Filling a greasy groove with a charged rim: a minibinder against a DUF4369 domain-containing protein

The site on this target sets two chemical demands side by side. Its middle is a nonpolar surface of aromatic and aliphatic side chains, which calls for greasy partners that fit. Around it lie acidic residues, a lysine, tyrosines and exposed backbone, where polar groups need partners of their own. A small helical binder has to satisfy both with very few residues. The target is a DUF4369 domain-containing protein from an unclassified Chryseobacterium, and the binder is a 63-residue minibinder. All structures here are models, and every outcome is a computed ranking of the interface, not a laboratory measurement.

Target sequence: MRKTLLFLLFSAFVFGQDIVRDSLSENGRLIEFRVGESKLTLNTAKPINDFKNIGGVLTTDGNPYFGLKFFPYDLNSEVILMDLKNDPKFNVDFPNSTISFEGVHNITSYKVFTDSKKRKVYNKVKIYAISGGLLWMFFNVEMKGNNTDASENQVKELIDSFTLQDNYFALNPNLQY

Starting binder sequence: MTDEEVKKLVKETYKKYFGDEEVTKDKLSLVGFRIFVEVSGDLDINPVKLNKQLNEVFEELLK

The two are predicted to dock like this:
């Protein structure tokens, strides 16, 4: 009991991720997340399940199964990001740029595999280097047959529904939520 | 993944990037990130459970 309570306090103290707004209208759903000092906004007309923040990971369930985790740091993460850039299973969005604390950098991966329930799943991982840390996102959709292009387009639409505003809350400290 | 597999992966990953350097929260956060990237495409691995397992190991290492 007490170790679990301290563990939860420790996670909150590290400025993880949280939902600061969630609204639904006839035009769709708008969810605003705080990820460190940055704002991540999901704006979609498609139905999605609610996010659950259990143990410091924010995920939906069902299909699509997607979510996020913020990894705070105040050290230069360049070594790890360069290690990922050189990994052939990732499509790194910034091959000709220097990684910086002030930039947004995208690293993506792509996989197709069968899960334990014998379903084919299209998986993509999206990584952003943002103020104060690294934002890790995953996107899993069930495939219909062998149509990878349809699943890729479904994930692309979901990713394109997100907007990331680096350092938003530090630059707007007087906002009320 | 079992708790022992996660603990082994944390130690191996830490040694790869930081060798025998003193364990700090920032270094463990980066290790956690690298592990998440390594295993997150495996649908048999639940990210919520993995994060709980990682944090238990991190707490032990930060004593």
């Amino acid at each position: 009991m007490r170790k679990t309570l301290l563990f939860l306090l420790f996670s909150a103290f590290v400025f993880g991720q949280d939902i600061v707004r969630d609204s639904l209208s006839e035009n769709g759903r708008l969810i605003e997340f705080r990820v460190g000092e940055s704002k991540l906004t999901l704006n979609t007309a498609k139905p999605i399940n609610d996010f659950k923040n259990i143990g410091g990971v924010l995920t939906t369930d069902g299909n699509p199964y997607f979510g996020l985790k913020f990894f705070p740091y105040d050290l230069n993460s360049e070594v790890i990001l360069m290690d990922l850039k050189n990994d052939p299973k990732f499509n790194v969005d910034f091959p000709n740029s220097t990684i910086s604390f002030e930039g947004v950098h995208n690293i993506t991966s792509y996989k197709v595999f069968t899960d334990s329930k014998k379903r084919k799943v299209y998986n993509k991982v999206k990584i952003y280097a943002i103020s104060g840390g690294l934002l890790w996102m995953f996107f899993n959709v069930e495939m219909k047959g062998n149509n990878t292009d349809a699943s890729e387009n479904q994930v692309k639409e979901l990713i394109d529904s997100f907007t990331l505003q680096d350092n938003y809350f530090a630059l707007n400290p007087n906002l009320q939520y | 993944m079992t708790d022992e597999e996660v603990k082994k992966l944390v130690k191996e990953t830490y040694k790869k990037y930081f060798g025998d350097e003193e364990v700090t929260k920032d270094k463990l956060s980066l290790v956690g990130f690298r592990i998440f990237v390594e295993v997150s495409g495996d649908l048999d691995i639940n990210p919520v459970k993995l994060n709980k397992q990682l944090n238990e190991v991190f707490e032990e290492l930060l004593k």

In the starting model, the binder's second helix crosses the nonpolar middle. Its Phe33 sits among the target's Phe71, Ile80, Leu81, Leu84, Ile127, Leu134 and Trp136, with Phe36 beside it on Lys69, Phe71 and Trp136. Leu30 meets Tyr73 and Ile80, and Val37 meets Leu84, Phe90 and Ile127. At the rim, Ser29 hydrogen-bonds to the backbone of Pro72, while Lys16 and Arg34 form salt bridges with Asp83. A loop places Leu43 near Phe113, Asp115, Val121 and Asn140, and the third helix sets Val48 on Ile54 and Val57. This design is the first reference; a mutation enters the reference only when its trial ranks higher.

Trial 1 makes the mutation N46D in the loop before the third helix. It ranks higher than the reference. Asn46 only grazes the target's Tyr65, whereas Asp46 hydrogen-bonds to it. Binder Asn51 loses its hydrogen bond to Lys69 in the same model, so the new polar contact probably outweighs that loss. N46D is carried forward into the reference.

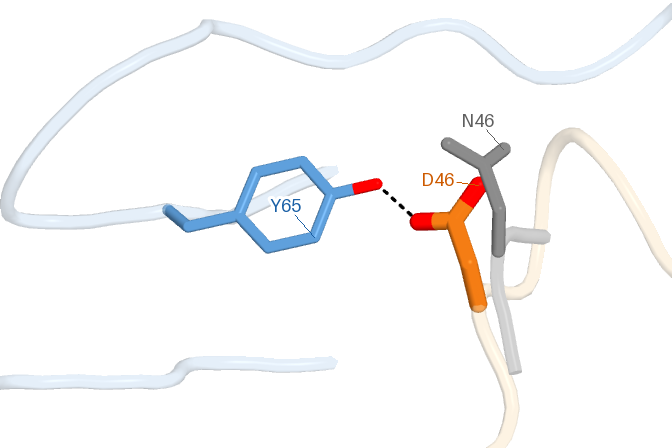
N46D, with the old binder side chain in gray, the new one in orange and the target's Tyr65 in blue. Here and below, any dashes link polar atoms that lie close in one sampled model; the text counts only contacts that most of the models share.

Trial 2 combines F18L + V48N, in the first and third helices. The pair ranks far lower, and the reference stands. Phe18 has no steady target contact, but Val48 rests on Ile54 and Val57. The variant yields no pose the model trusts, so its new contacts cannot be read. A polar amide probably suits that nonpolar spot poorly, though the pair does not separate the two mutations.

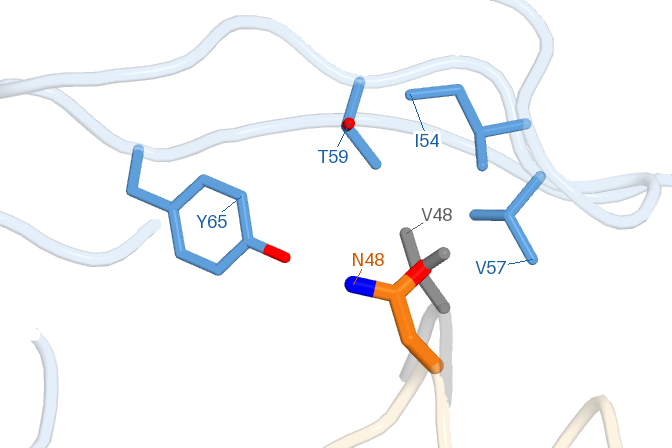
V48N, laid onto the earlier design's pose, near the target's Ile54, Val57, Thr59 and Tyr65.

Trial 3 is D26E, at the start of the second helix. It is predicted to impair binding, and the reference is kept. Asp26 lies against the target's Tyr73; Glu26 loses that contact and only brushes Pro72. The charge is unchanged, so the longer side chain is the likely problem.

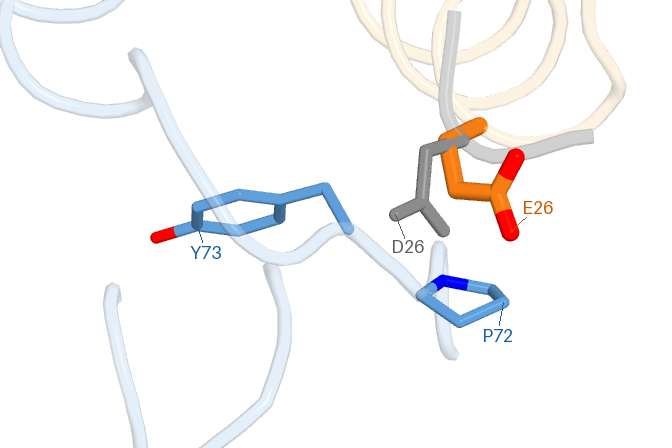
D26E, near the target's Pro72 and Tyr73.

Trial 4 pairs S40F + V48E, one in a loop and one in the third helix. By the score it is far inferior, and neither mutation is kept. Ser40 gives up a hydrogen bond to Trp136, and Phe40 lies against Trp136 and Phe138 instead. Glu48 still touches Ile54 but trades Val57 for Gly55, and Asp46 loses its hydrogen bond to Tyr65. A charge beside Ile54 is a plausible cost, but the blame cannot be divided between the two.

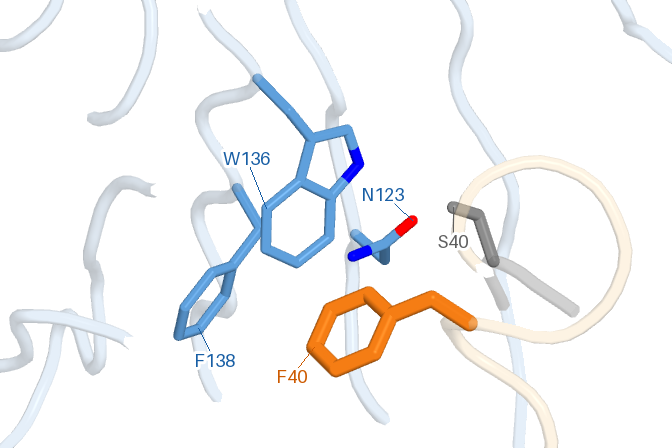
S40F, with the old binder laid onto the new pose, near the target's Asn123, Trp136 and Phe138.

Trial 5 tests S40I alone. It ranks lower than the reference, which does not change. Ile40 keeps contact with Trp136 but cannot make the serine's side-chain hydrogen bond. The salt bridge from Lys16 to Asp83 also disappears. Losing polar contacts for a greasy one is the likely reason.

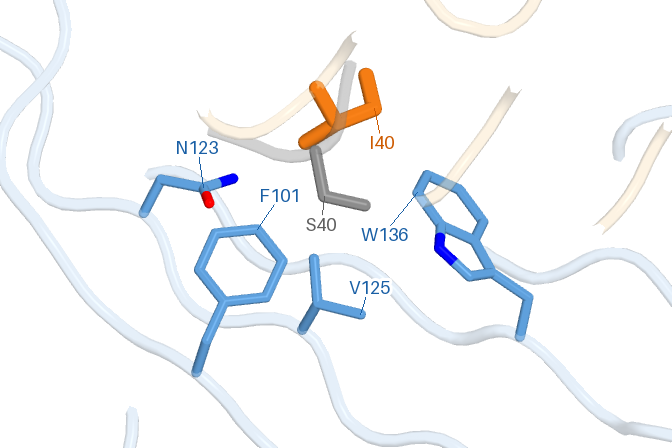
S40I, near the target's Phe101, Asn123, Val125 and Trp136.

Trial 6 makes L30Y + R34K on the second helix. The double mutant is inferior by the score, so the reference remains. Tyr30 touches the same residues as Leu30, Tyr73 and Ile80. Lys34 leaves Ile80 and forms a salt bridge with Asp87. Meanwhile the first helix loses its links to Asp83, from both Lys16 and Tyr17. The new salt bridge evidently does not compensate for whatever is lost, and the contacts do not show which mutation matters more.

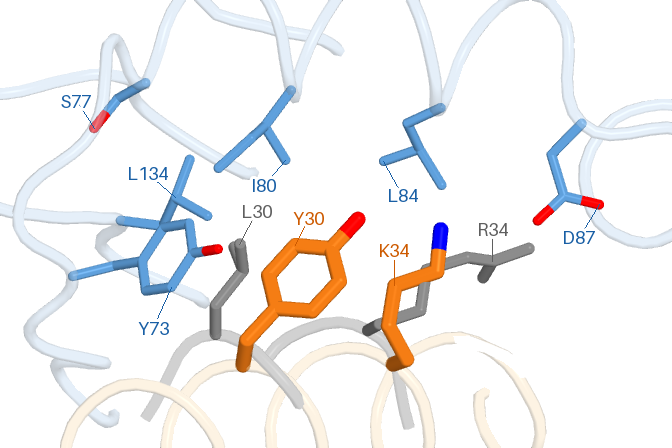
L30Y and R34K, near the target's Tyr73, Ser77, Ile80, Leu84, Asp87 and Leu134.

Trial 7 is F33K, at the center of the second helix. It ranks far lower and is not carried forward. Phe33 touches Phe71, Ile80, Leu84, Ile127 and Leu134, all nonpolar. With lysine there, the prediction offers no dependable pose. A positive charge in such greasy surroundings is the probable fault.

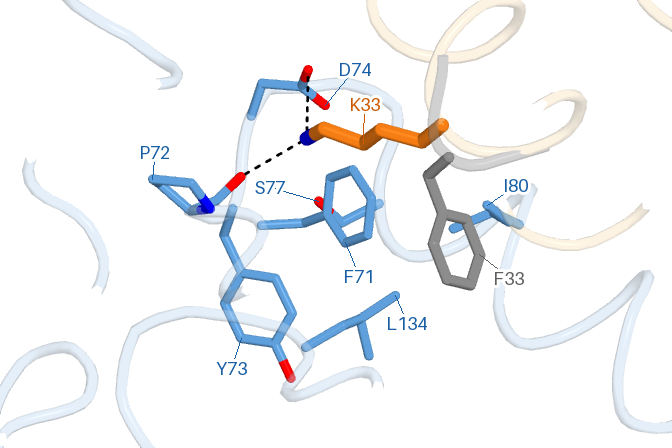
F33K, near the target's Phe71, Pro72, Tyr73, Asp74, Ser77, Ile80 and Leu134.

Trial 8 is L43P, in the loop after the second helix. It is about level with the reference, which is retained. Leu43 rests on Val121, while Pro43 shifts to Phe113, Thr114 and Asp115. One modest set of contacts seems to replace another at little cost.

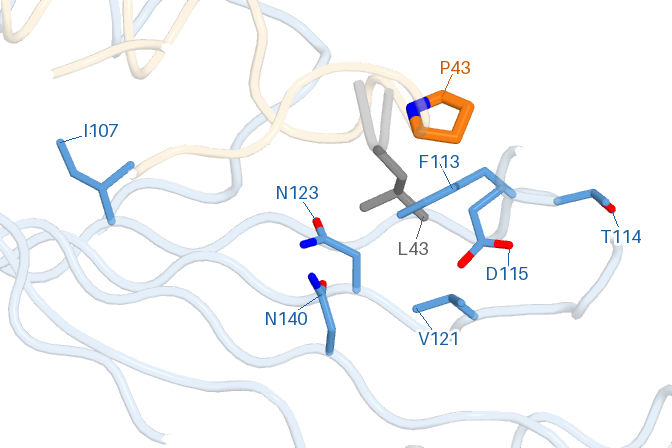
L43P, near the target's Ile107, Phe113, Thr114, Asp115, Val121, Asn123 and Asn140.

Trial 9 joins D26E + L30I. The combination is predicted to impair binding severely, and the reference holds. Glu26 moves from Tyr73 to Leu75, and Ile30 still meets Tyr73 and Ile80, as leucine does. D26E alone ranks lower by a smaller margin, so L30I probably adds to the harm, although the listed contacts do not reveal how.

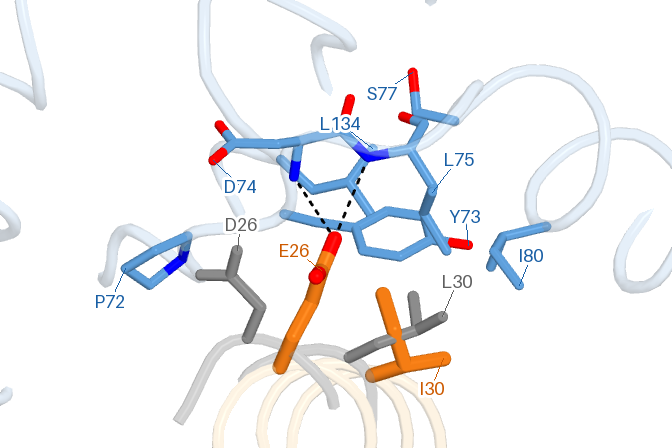
D26E and L30I, near the target's Pro72, Tyr73, Asp74, Leu75, Ser77, Ile80 and Leu134.

Trial 10 is D26W. It falls far below the reference, which stays in place. An aromatic ring might be expected to pair with Tyr73, the residue Asp26 touches, but the model gives no trustworthy placement for Trp26. Tryptophan is far bulkier than aspartate, and that size is a likely obstacle.

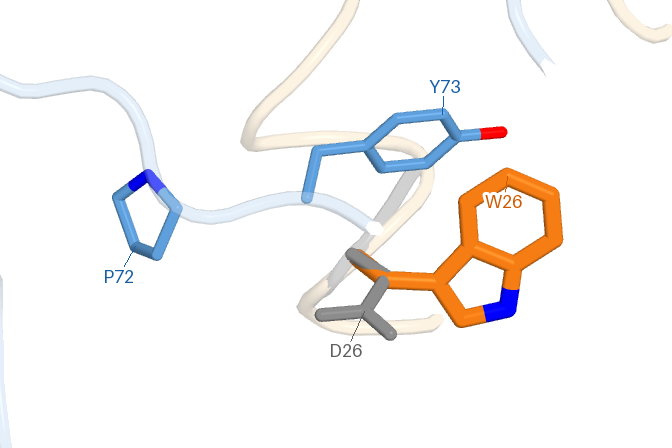
D26W, laid onto the earlier design's pose, near the target's Pro72 and Tyr73.

Trial 11 is F33I. By the score it is far inferior, and phenylalanine stays. Isoleucine is nonpolar, so charge cannot be the objection here, yet this variant also lacks a reliable pose. Ile33 and Lys33 both lack the aromatic ring, which suggests that the ring itself fills the space between Phe71, Ile80, Leu84, Ile127 and Leu134.

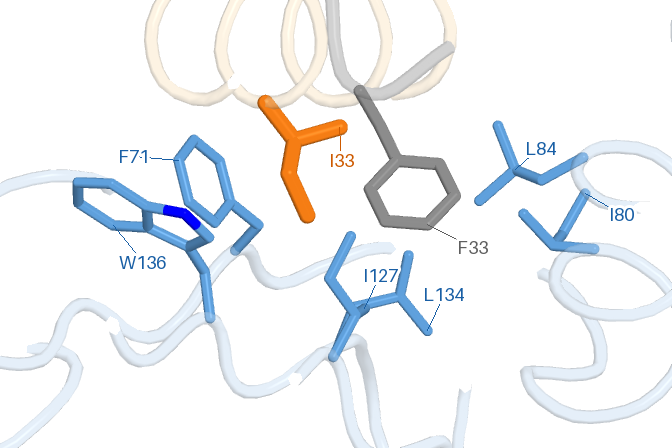
F33I, near the target's Phe71, Ile80, Leu84, Ile127, Leu134 and Trp136.

Trial 12 combines L30R + D44E. The pair ranks far lower, leaving the reference as it is. Leu30 sits on Tyr73 and Ile80, while Asp44 has no steady contact in this reference. No credible pose emerges for the double mutant. Placing a charge against Ile80 is the likelier fault, but this trial alone cannot prove it.

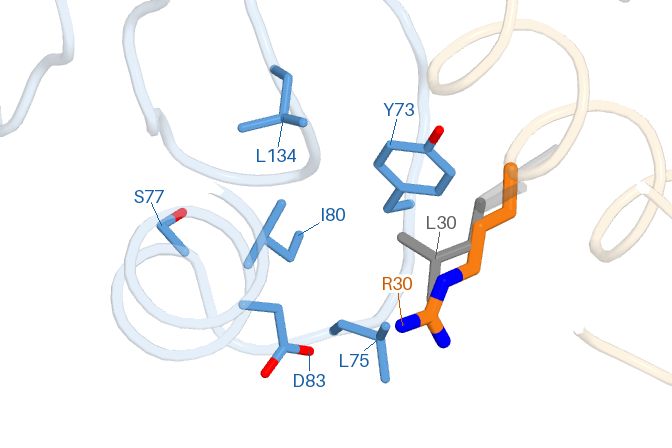
L30R, near the target's Tyr73, Leu75, Ser77, Ile80, Asp83 and Leu134.

Trial 13 is S29A, which removes a single hydroxyl group. It is predicted to impair binding badly, and the serine is kept. Ser29 hydrogen-bonds to the backbone of Pro72; Ala29 cannot, and makes only glancing contact with Phe10, Phe71 and Pro72. Asn51 regains a hydrogen bond to Lys69, but that does not rescue the ranking. The lost hydrogen bond is the simplest explanation.

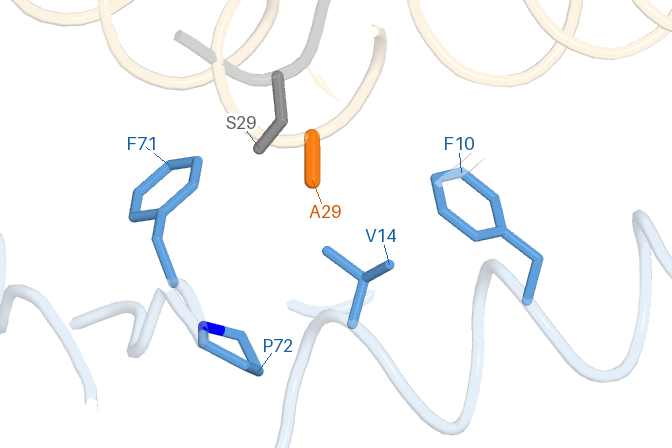
S29A, near the target's Phe10, Val14, Phe71 and Pro72.

Trial 14 is F36M. The variant ranks lower, so the reference goes on unchanged. Met36 still reaches Phe71 and Trp136 but loses Lys69, and Asp26 loses Tyr73. Methionine is nonpolar but has no ring, so it probably covers this surface less well than phenylalanine.

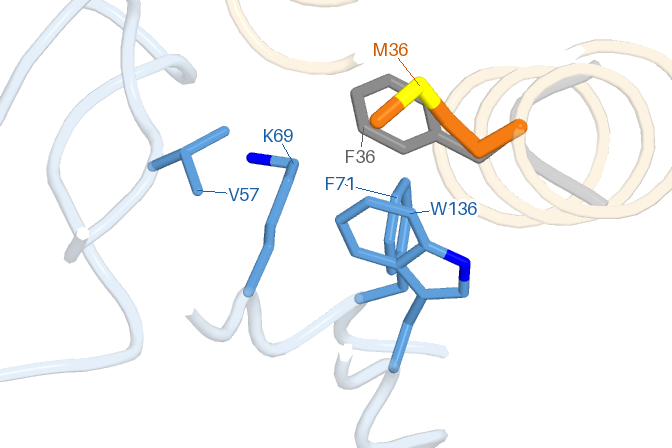
F36M, near the target's Val57, Lys69, Phe71 and Trp136.

Trial 15 is L30K, this time with no companion mutation. It ranks far below the reference and is set aside. The leucine's contacts with Tyr73 and Ile80 give way to a model without a confident placement. A lysine charge probably fits poorly beside Ile80, which strengthens the suspicion about arginine at the same position.

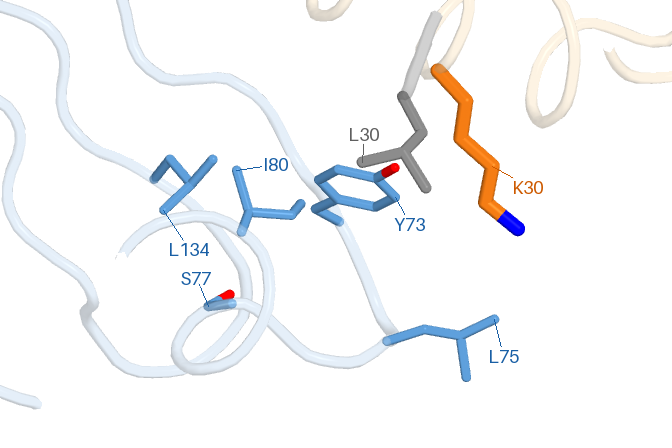
L30K, near the target's Tyr73, Leu75, Ser77, Ile80 and Leu134.

Trial 16 brings back L43P, now as R34Y + L43P. The pair ranks higher than the reference, and both mutations are carried forward. Tyr34 exchanges the arginine's contact with Ile80 for one with Leu84, and Pro43 meets Phe113, Asp115 and Val121. Ser29 and Asp26 also gain contacts, with Pro72 and Asp74. The first helix loses its links to Asp83, just as in the L30Y + R34K model, so that loss need not be decisive. L43P alone is neutral, which points to R34Y or to the combination, but R34Y is not tested alone.

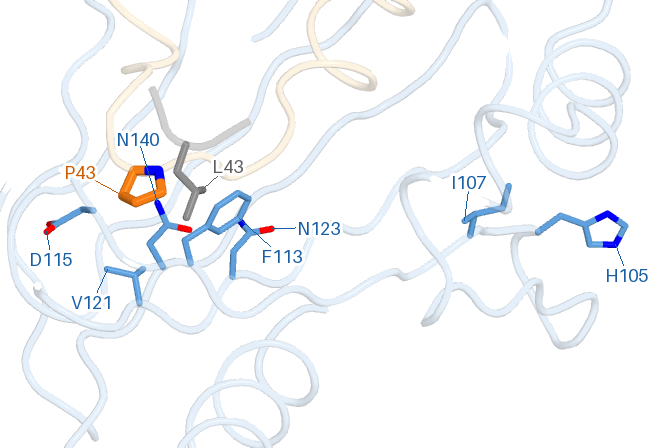
L43P, near the target's His105, Ile107, Phe113, Asp115, Val121, Asn123 and Asn140.

Trial 17 is D44E, made on this new reference. The two are nearly equal by the score, and the aspartate is retained. Asp44 now hydrogen-bonds to both the side chain and the backbone of Ser116, despite sitting near the like charge of Asp115. Glu44 keeps only the bond to the backbone, and Asp26 loses one to the backbone of Asp74. These losses appear to carry little weight in the ranking.

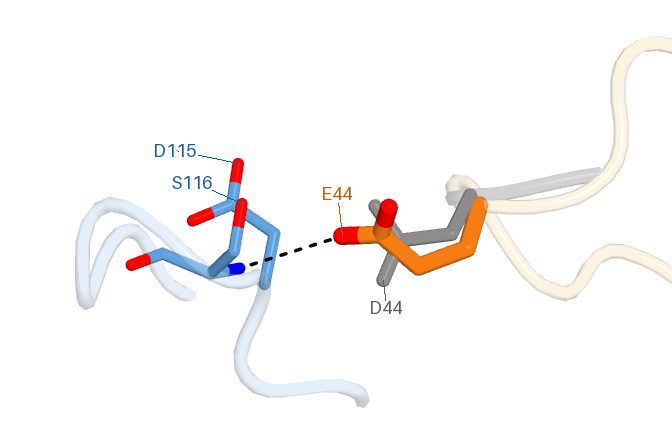
D44E, near the target's Asp115 and Ser116.

Trial 18 is F36D. It is predicted to impair binding heavily, and the reference keeps its phenylalanine. Asp36 still touches Phe71 and Trp136 but no longer Lys69, and Asn51 swaps its hydrogen bond to the Gly55 backbone for one to Lys69. A small, charged side chain is probably a poor substitute for a ring against these two aromatic residues.

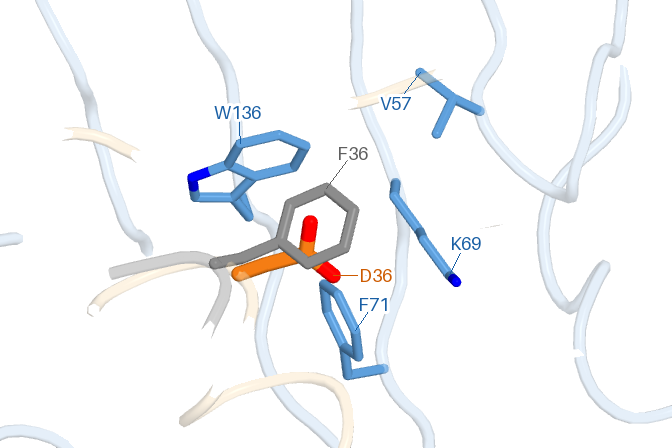
F36D, near the target's Val57, Lys69, Phe71 and Trp136.

The best design overall therefore carries N46D, R34Y and L43P, and it ranks far higher than the starting binder. Its interface is modelled with confidence, though whether it binds in reality is unknown.

Final binder sequence: MTDEEVKKLVKETYKKYFGDEEVTKDKLSLVGFYIFVEVSGDPDIDPVKLNKQLNEVFEELLK

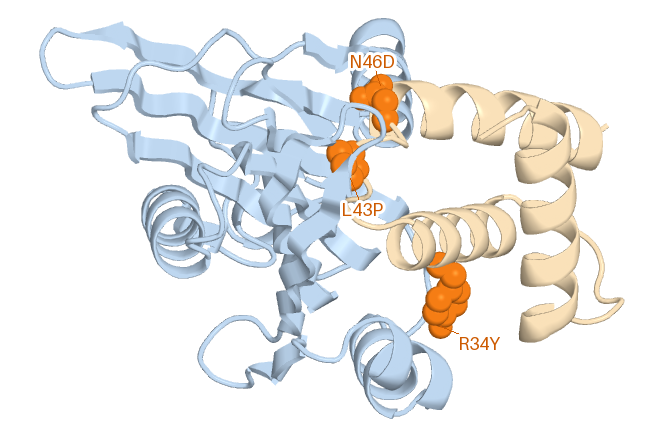
The whole final complex, with the target in pale blue, the binder in pale orange and the side chains that differ from the start as orange spheres.

What this target wants, as far as the predictions can tell, is a second helix with a greasy, well-shaped face. Position 33 favors phenylalanine: both a charged and a smaller nonpolar replacement rank far lower. Position 36 also favors phenylalanine, with methionine a lesser loss than aspartate. Leucine is the best residue tried at position 30. Lysine there fares very badly alone, and the tyrosine, isoleucine and arginine variants all rank lower too, though each came with a second mutation.

The rim asks for small, precise polar groups. The predictions favor serine at position 29, to hydrogen-bond to the Pro72 backbone, and aspartate at position 26, where neither a longer acid nor a bulky ring does as well. Aspartate at position 46 suits Tyr65. Serine at position 40 ranks above isoleucine, and probably above phenylalanine, although that was tried only alongside V48E. Valine at position 48 is likewise the safer choice on Ile54, since asparagine and glutamate appear only in poor pairs.

Some places are more forgiving. Position 43 accepts leucine or proline, and position 44 accepts aspartate or glutamate in the later reference. Tyrosine at position 34 looks promising against Leu84, but its own share of the gain is unresolved. The main things to avoid are charges facing the nonpolar middle, loss of the ring at position 33 or 36, and giving up the hydrogen bond at Pro72 in the hope that a new polar contact elsewhere will make up for it.